Side-chain changes in a minibinder for an archaeal PIN domain

The target is a PIN domain-containing protein from Archaea.

Target sequence: MRILLDTSFLLPSLGVEVTGAAEALENLEGNDFYYSKFSILECSWIFISLERKKVAIDMETVEIGLYSIERSYRRVIENAEVFIEALKLRRAGHTDFLDCLLYAISLKEGLKFLSFDAELKKFVRKKGFEDVFLTI

Starting minibinder sequence: MKETLMFFLRFFIRLFLNGDKEMAEKVARHFVRQSGLSARQIAFRLRRILKNSSEEDVEKAIRAMEKIYKEEEKKRR

Here is the predicted structure of the unmutated complex.
Amino acid sequence: MRILLDTSFLLPSLGVEVTGAAEALENLEGNDFYYSKFSILECSWIFISLERKKVAIDMETVEIGLYSIERSYRRVIENAEVFIEALKLRRAGHTDFLDCLLYAISLKEGLKFLSFDAELKKFVRKKGFEDVFLTI
Amino acid sequence: MKETLMFFLRFFIRLFLNGDKEMAEKVARHFVRQSGLSARQIAFRLRRILKNSSEEDVEKAIRAMEKIYKEEEKKRR
């Protein structure tokens, strides 16, 4: 399978605990994992927020994690068509735009979307959008 | 052990089997330093992750990790 990882499945690579993420990826081992650079940007903002709260984060872990993602996972291409589709989703339901973008990438690239976001999953089903979510 | 460390063990496997030896070694050293696991415990976890892989790939990954483990063990003495 070709699987797009949301931010929750990238954060543990940087040393940030996310309940259930390690088990989910272990059960999916052998599949092709994809990521968006905008999810890496979100990880960066979360890291900055944790530093402001004086949460100690090992920078060596962050560096090794970022390189490991880059060299082990496949980066998606975020083009105009994907952004247009994401904007249509946002107009339909006013969800968070990064979530809309990741959904649009999954739809356009034929990827299964791995996310803990139950609210987004309910939204796409309610509005009749294609269900690209991977069941875990 | 922290759940996040399992991500680095899987990164090691992916990098090693894809031939990225330099990055695989960096990841392996990081895992050994942070995990506190014995060589036996690490080998057990590698076999679990690689359960659907060839025995040759499993043995190569275990040998590579054991080499790194021994190098890190010497530094702590």
């Amino acid at each position: 399978m070709r699987i797009l990882l949301d931010t929750s499945f990238l954060l543990p690579s940087l040393g940030v605990e996310v309940t259930g993420a390690a088990e989910a990826l272990e059960n999916l081992e052998g599949n092709d994992f994809y990521y968006s650079k905008f999810s890496i940007l979100e990880c960066s903002w979360i890291f900055i927020s944790l530093e402001r709260k004086k949460v100690a984060i090992d920078m060596e872990t962050v560096e090794i994690g970022l390189y490991s993602i880059e060299r082990s996972y496949r980066r998606v291409i975020e083009n105009a068509e994907v952004f247009i589709e994401a904007l249509k989703l946002r107009r339909a339901g006013h969800t968070d735009f990064l979530d809309c973008l990741l959904y649009a990438i999954s739809l356009k690239e034929g990827l299964k979307f791995l996310s803990f976001d139950a609210e987004l999953k309910k939204f796409v089903r309610k509005k009749g959008f294609e269900d690209v979510f991977l069941t875990i | 052990m922290k759940e996040t460390l399992m991500f680095f063990l899987r990164f090691f496997i992916r990098l090693f089997l894809n031939g990225d030896k330099e990055m695989a070694e960096k990841v392996a050293r990081h895992f050994v330093r942070q995990s506190g696991l014995s060589a036996r415990q690490i080998a057990f976890r590698l076999r679990r992750i690689l359960k659907n892989s060839s025995e040759e790939d499993v043995e190569k990954a275990i040998r590579a990790m054991e080499k790194i483990y021994k190098e890190e063990e010497k530094k702590r003495r």

All structures and binding outcomes described here are computational predictions, and none has been measured.

Problem: What does K2M+D20P+V27L do to the starting binder?

Solution: The modelled interface deteriorates sharply, and the binder can no longer be placed reliably on the target. Binder K2 and V27 only graze the target beforehand, whereas D20 forms a salt bridge with target R71. Proline removes that charge and restricts the loop, a plausible cause, though the changes are not tested separately.

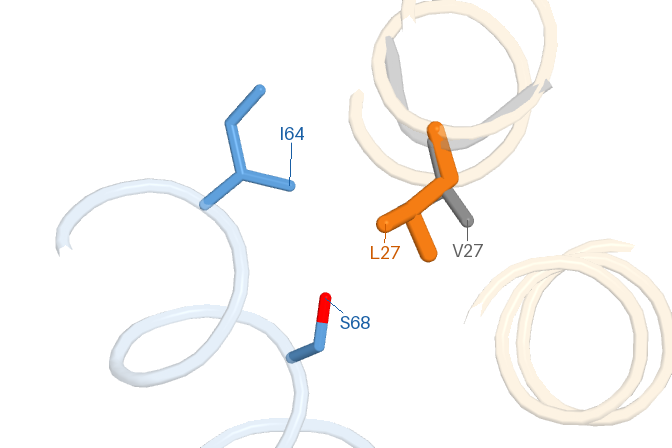
Binder V27L beside target I64 and S68, with the old side chain gray, the new one orange and target residues blue. The close-ups each come from a single predicted structure, whose polar contacts are dashed; the text counts only contacts that most of the models share.

Problem: How does the starting binder respond to F8H+K21Y+M23F?

Solution: The modelled interface improves, making this the best design so far. In helix 1, binder H8 gives up phenylalanine's packing on target T61 and G65 but adds a hydrogen bond to the target's S13 backbone. In helix 2, F23 trades target I64 for S68 while staying against Y67 and R71. Binder position 21 makes no lasting contact either way. The new hydrogen bond and aromatic packing may both contribute.

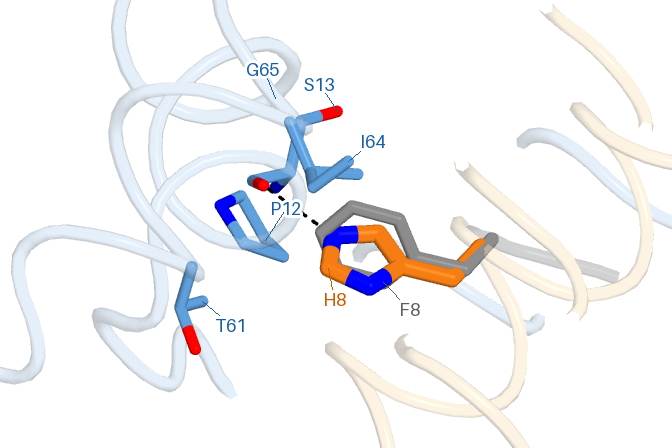
Binder F8H among target S13, T61, I64 and G65.

Problem: With those changes carried forward, what comes of E3L+L15T?

Solution: A much weaker binder is expected. Binder E3 hydrogen-bonds to the backbone of target G20 and A22, while leucine only rests against A22. The binder's N-terminus also loses its backbone hydrogen bonds to target E17. Since T15 still touches target R71, the loss of polarity at position 3 seems the likelier cause.

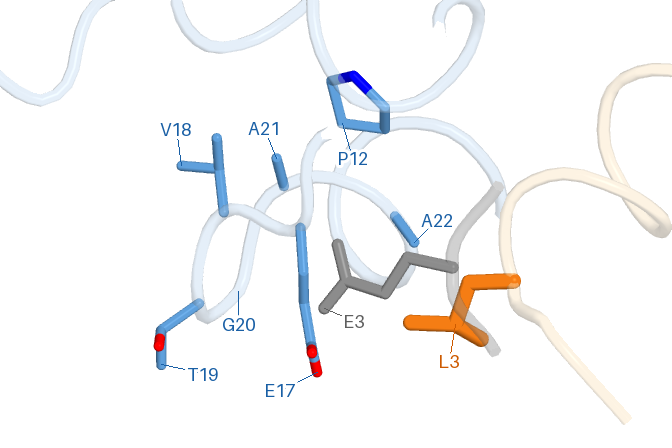
Binder E3L near target E17, G20 and A22.

Problem: What is the effect of R10M+K51R?

Solution: The pair is predicted to stabilize the complex and joins the best design so far. Binder R10 gives up salt bridges with target E26 and E29, and methionine lies against L25 and E26 instead. Binder loop position 51, previously unengaged, now pairs with target E26. The gain may come from adding hydrophobic packing while another arginine takes over the charge pairing.

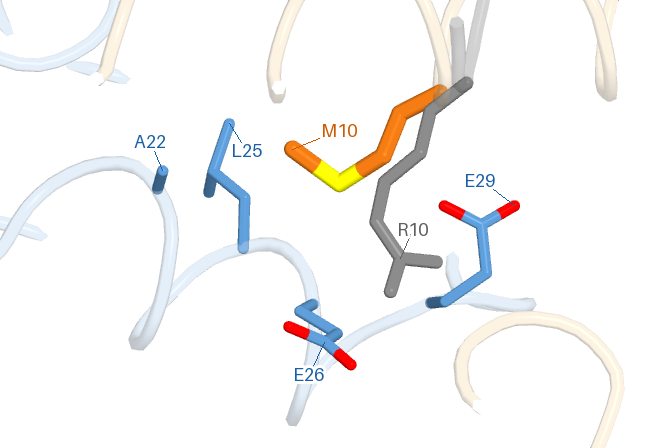
Binder R10M beside target A22, L25, E26 and E29.

Problem: Building on that design, what does E73I+R77Q do?

Solution: The modelled interface is essentially unchanged, and the pair is not kept. These positions lie at the binder's C-terminal end and have no stable contact with the target before or after.

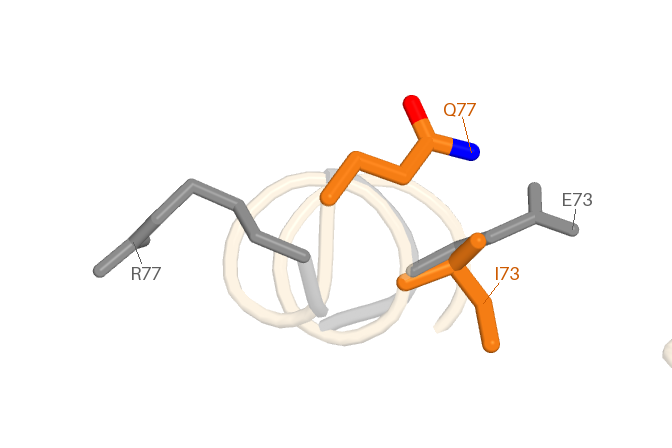
Binder E73I+R77Q, with no target residue near enough to draw.

Problem: How does F7Y+F23L compare with the best design so far?

Solution: It is computed to be neutral and is set aside. Binder Y7 keeps phenylalanine's contacts with target F9, P12, S13, A21, A22 and L25 and adds a hydrogen bond to the F9 backbone. Binder L23 loses touch with target S68. The effects may be small or may cancel.

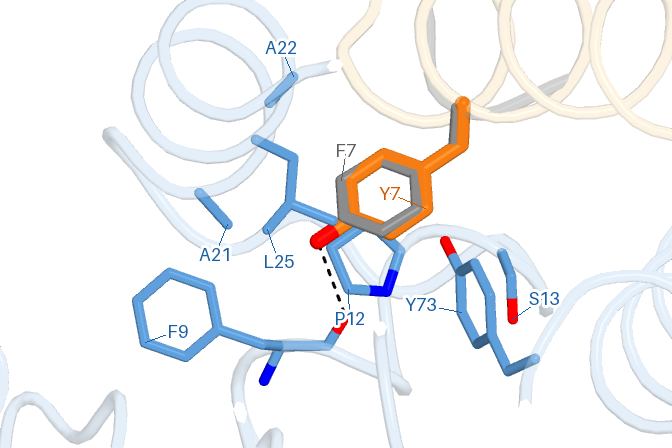
Binder F7Y among target F9, P12, S13 and L25.

Problem: What follows from F11Y+R14N+L15V in helix 1?

Solution: This step is computed to be strongly unfavorable. Binder Y11 gains hydrogen bonds to target S13 and Y73 but loses I69. Binder N14 hydrogen-bonds to target S72, forfeiting arginine's salt bridge with E29, its bond to the N31 backbone and its packing on F33. Binder V15 still meets target R71. The new hydrogen bonds apparently cannot replace arginine's reach and charge or phenylalanine's fit.

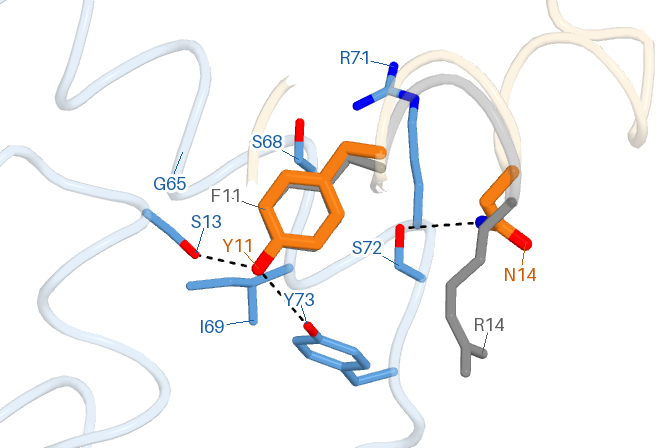
Binder F11Y+R14N near target S13, I69, S72 and Y73.

Problem: Does K2S+F7V alter the picture?

Solution: Predicted binding stays about level, so neither change is adopted. Binder S2 loses lysine's contact with target E17, and V7 reaches only target S13 and A22. The contacts do not explain why shedding so much aromatic packing costs so little.

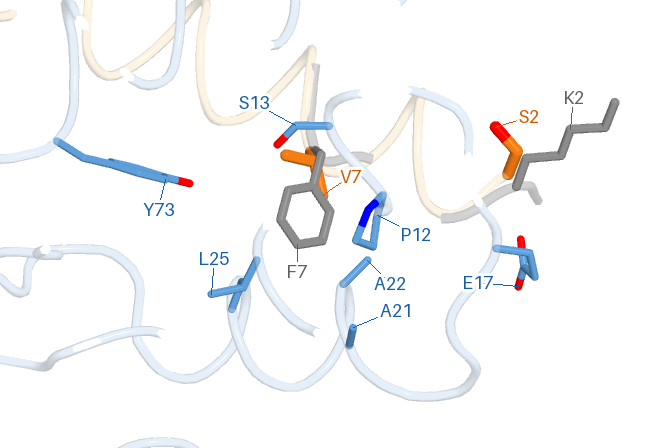
Binder K2S+F7V with target S13, E17, A22 and L25.

Problem: What happens with L15R+D20K+R48Y?

Solution: These changes are predicted to destabilize the complex severely. Binder D20 loses its salt bridge with target R71, and binder Y48 offers only packing where arginine paired with target E26. Although R15 hydrogen-bonds to the backbone of target R71, it and K20 bring positive charge toward that arginine, which probably adds repulsion.

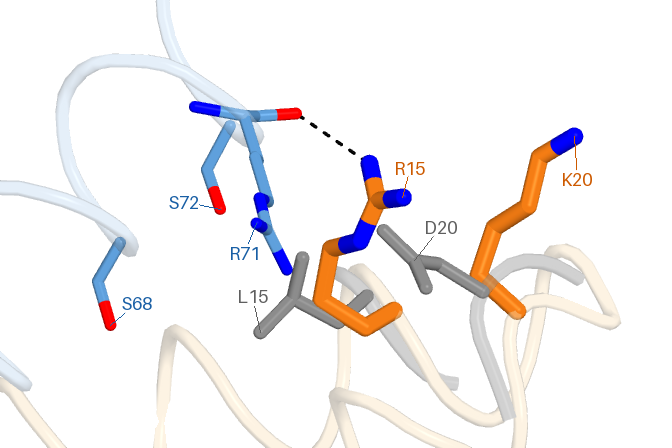
Binder L15R+D20K beside target S68, R71 and S72.

Problem: How does E3L+M10F+I49H fare?

Solution: It is expected to hurt a great deal. Binder L3 merely brushes target A22, and the neighboring T4 loses its hydrogen bonds to target P12 and E17. Binder F10 loses target L25, while H49 gains a hydrogen bond to target E26 but leaves E29. Leucine at position 3 is again a suspect, though it is not isolated.

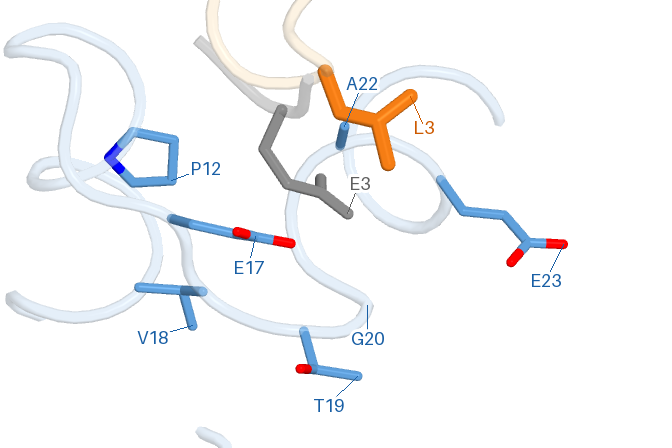
Binder E3L near target P12, E17, G20 and A22.

Problem: What about E3S+F7V+K74A?

Solution: The modelled interface holds roughly steady, and the best design so far stands. Binder S3 lacks glutamate's bonds to target G20 and A22 but hydrogen-bonds to E17 through backbone and side chain. Binder T4 loses its hydrogen bonds here too, so that loss alone seems bearable. V7 again covers less of the target, and position 74 stays clear of it. A small polar residue appears sufficient at position 3.

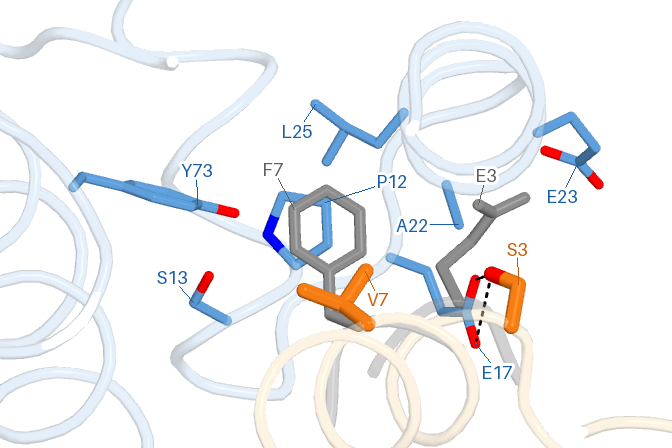
Binder E3S+F7V with target S13, E17, A22 and L25.

Problem: Where does K2S+F7V+F23M lead?

Solution: No real shift in binding is predicted, and nothing is carried forward. Binder S2 and V7 shed contacts much as before. M23 exchanges target S68 for I64 and keeps Y67 and R71, which suggests that this site does not require an aromatic ring.

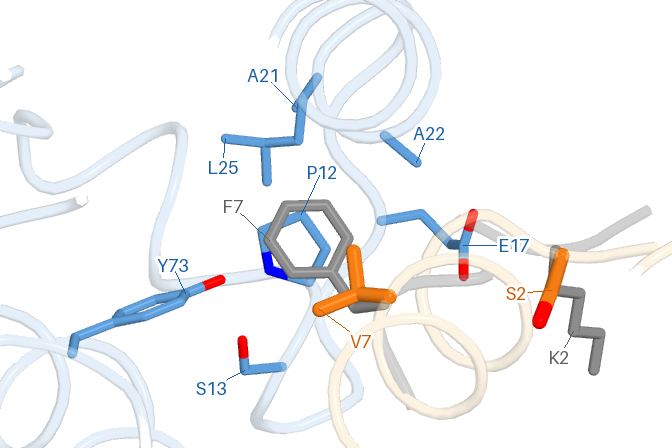
Binder K2S+F7V near target P12, S13, E17 and A22.

Problem: What does H8T+F23E bring?

Solution: A weaker binder is expected. Binder T8 loses histidine's hydrogen bond to the target S13 backbone and its contact with I64. Binder E23 keeps target R71 but leaves Y67 and S68. Threonine may be too short and glutamate too polar for these sites, and either could account for the decline.

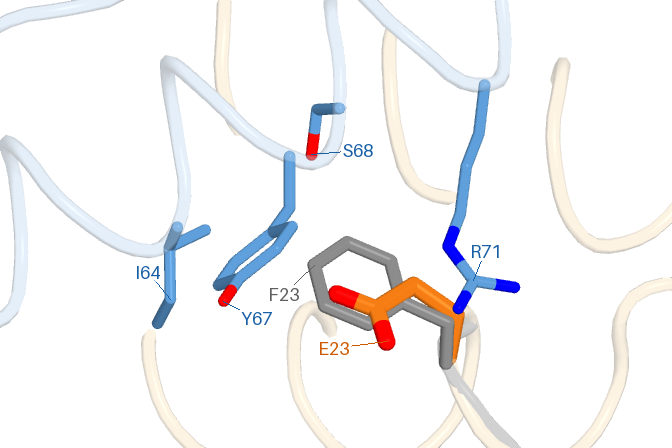
Binder F23E beside target I64, Y67, S68 and R71.

Problem: How does the complex respond to E3V+F23M+H30G?

Solution: The modelled interface deteriorates greatly. Binder V3 touches target P12, E17 and A22 but makes none of glutamate's hydrogen bonds. G30 gives up histidine's packing on target E60, T61 and I64 and its hydrogen bond to T61, and glycine may also loosen helix 2. M23 is tolerated in an earlier step, so suspicion falls on the other changes.

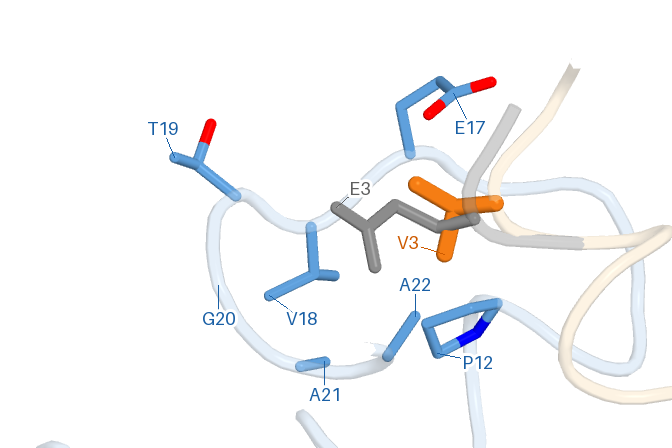
Binder E3V among target P12, E17, G20 and A22.

Problem: What results from K2S+E3Q?

Solution: The pair is computed to make little difference and is not retained. Binder S2 only skims target E17. Q3 keeps the backbone hydrogen bond to that residue and also bonds to the backbone of target A21 and A22. Glutamine mimics glutamate without its charge, suggesting that polarity is what counts here.

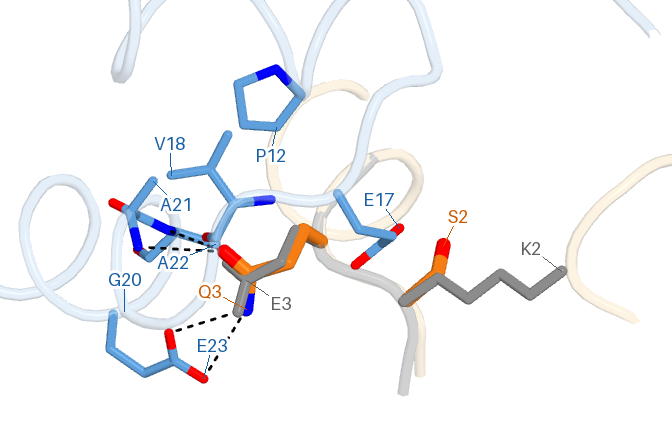
Binder K2S+E3Q near target E17, A21 and A22.

Problem: What is the outcome of E3W+F11L+I49F?

Solution: It is predicted to be heavily destabilizing. Binder W3 retains the backbone bond to target E17 but loses the hydrogen bonds to G20 and A22. L11 still touches target S68 and Y73 but no longer S13, I69 or S72, and binder F49 loses target E29. A bulky ring at position 3 and an underfilled site at position 11 are both plausible causes.

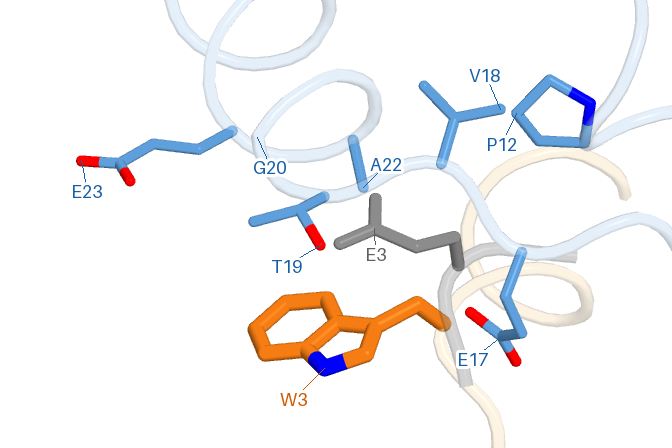
Binder E3W beside target E17, T19, G20 and A22.

Problem: How does E3Y+R14S+F23I turn out?

Solution: A far weaker binder is expected, with no dependable docked arrangement from which to read new contacts. The step replaces binder E3, which bonds to the target backbone, and R14, which pairs with target E29, along with the F23 ring. Disturbing several anchoring points together may be more than the interface can absorb.

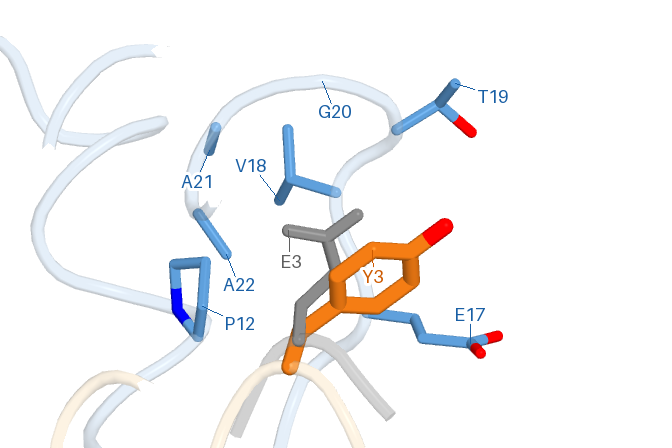
Binder E3Y with target E17, V18, G20 and A22.

Problem: What does K2R+M6I do?

Solution: It is expected neither to help nor to hurt appreciably, and is left out. Binder I6 sits against target A22 as methionine does, while R2 meets target E17 more lightly than lysine. Both positions seem to accept similar side chains.

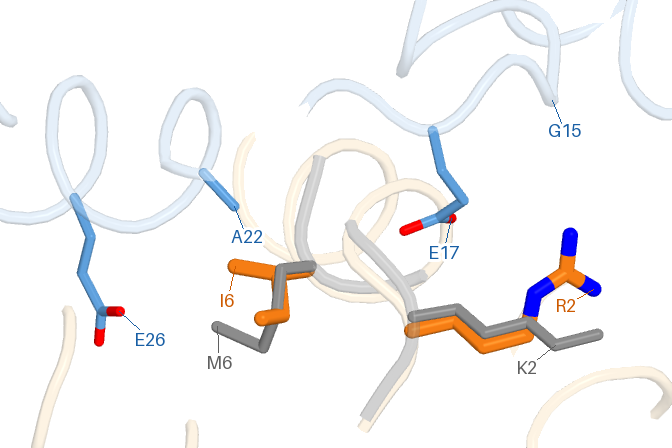
Binder K2R+M6I near target G15, E17, A22 and E26.

Problem: What is predicted for L15F+D20Q?

Solution: The pair is computed to be unfavorable. Binder F15 extends its packing from target R71 to S68 and S72, but Q20 cannot form aspartate's salt bridge with R71. Binder R14 also loses target S72, and binder F23 loses target Y67 and S68. The larger ring may displace its neighbors, compounding the lost charge pair.

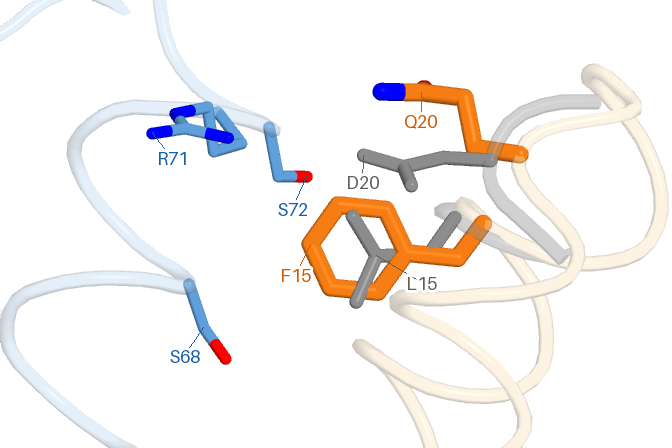
Binder L15F+D20Q beside target S68, R71 and S72.

The best design overall carries F8H+R10M+K21Y+M23F+K51R. Its interface is modelled with confidence, and it is expected to be a much stronger binder than the starting design.

Final sequence: MKETLMFHLMFFIRLFLNGDYEFAEKVARHFVRQSGLSARQIAFRLRRILRNSSEEDVEKAIRAMEKIYKEEEKKRR

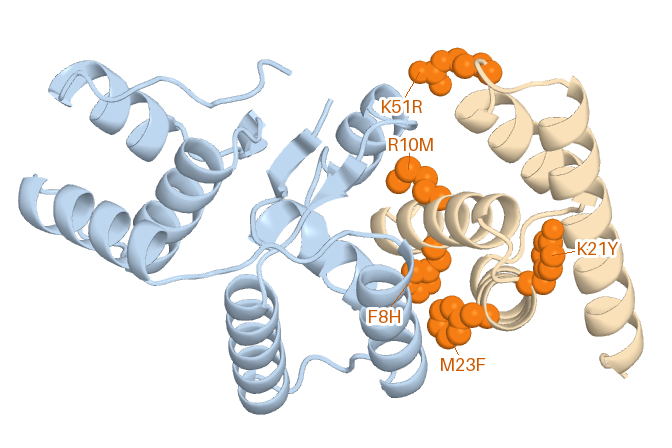
The whole final complex, with the target pale blue, the binder pale orange and side chains that differ from the start as orange spheres.

The predictions favor a binder whose first helix combines hydrogen bonds to the target backbone with hydrophobic packing. That means glutamate, glutamine or serine at binder position 3, histidine at 8, methionine at 10, phenylalanine at 11 and arginine at 14. Position 7 accepts phenylalanine, tyrosine or valine. In helix 2, they favor phenylalanine, leucine or methionine at 23 against target Y67 and R71, and histidine at 30 against target T61. Complementary charges surround this core, with binder D20 facing target R71, and binder R48 and R51 facing target E26.

The predictions disfavor designs with hydrophobic or aromatic residues at position 3, shortened side chains at 11, 14 or 30, glutamate at 23, or no negative charge at 20. Because every step combines changes, these preferences for individual positions remain inferences.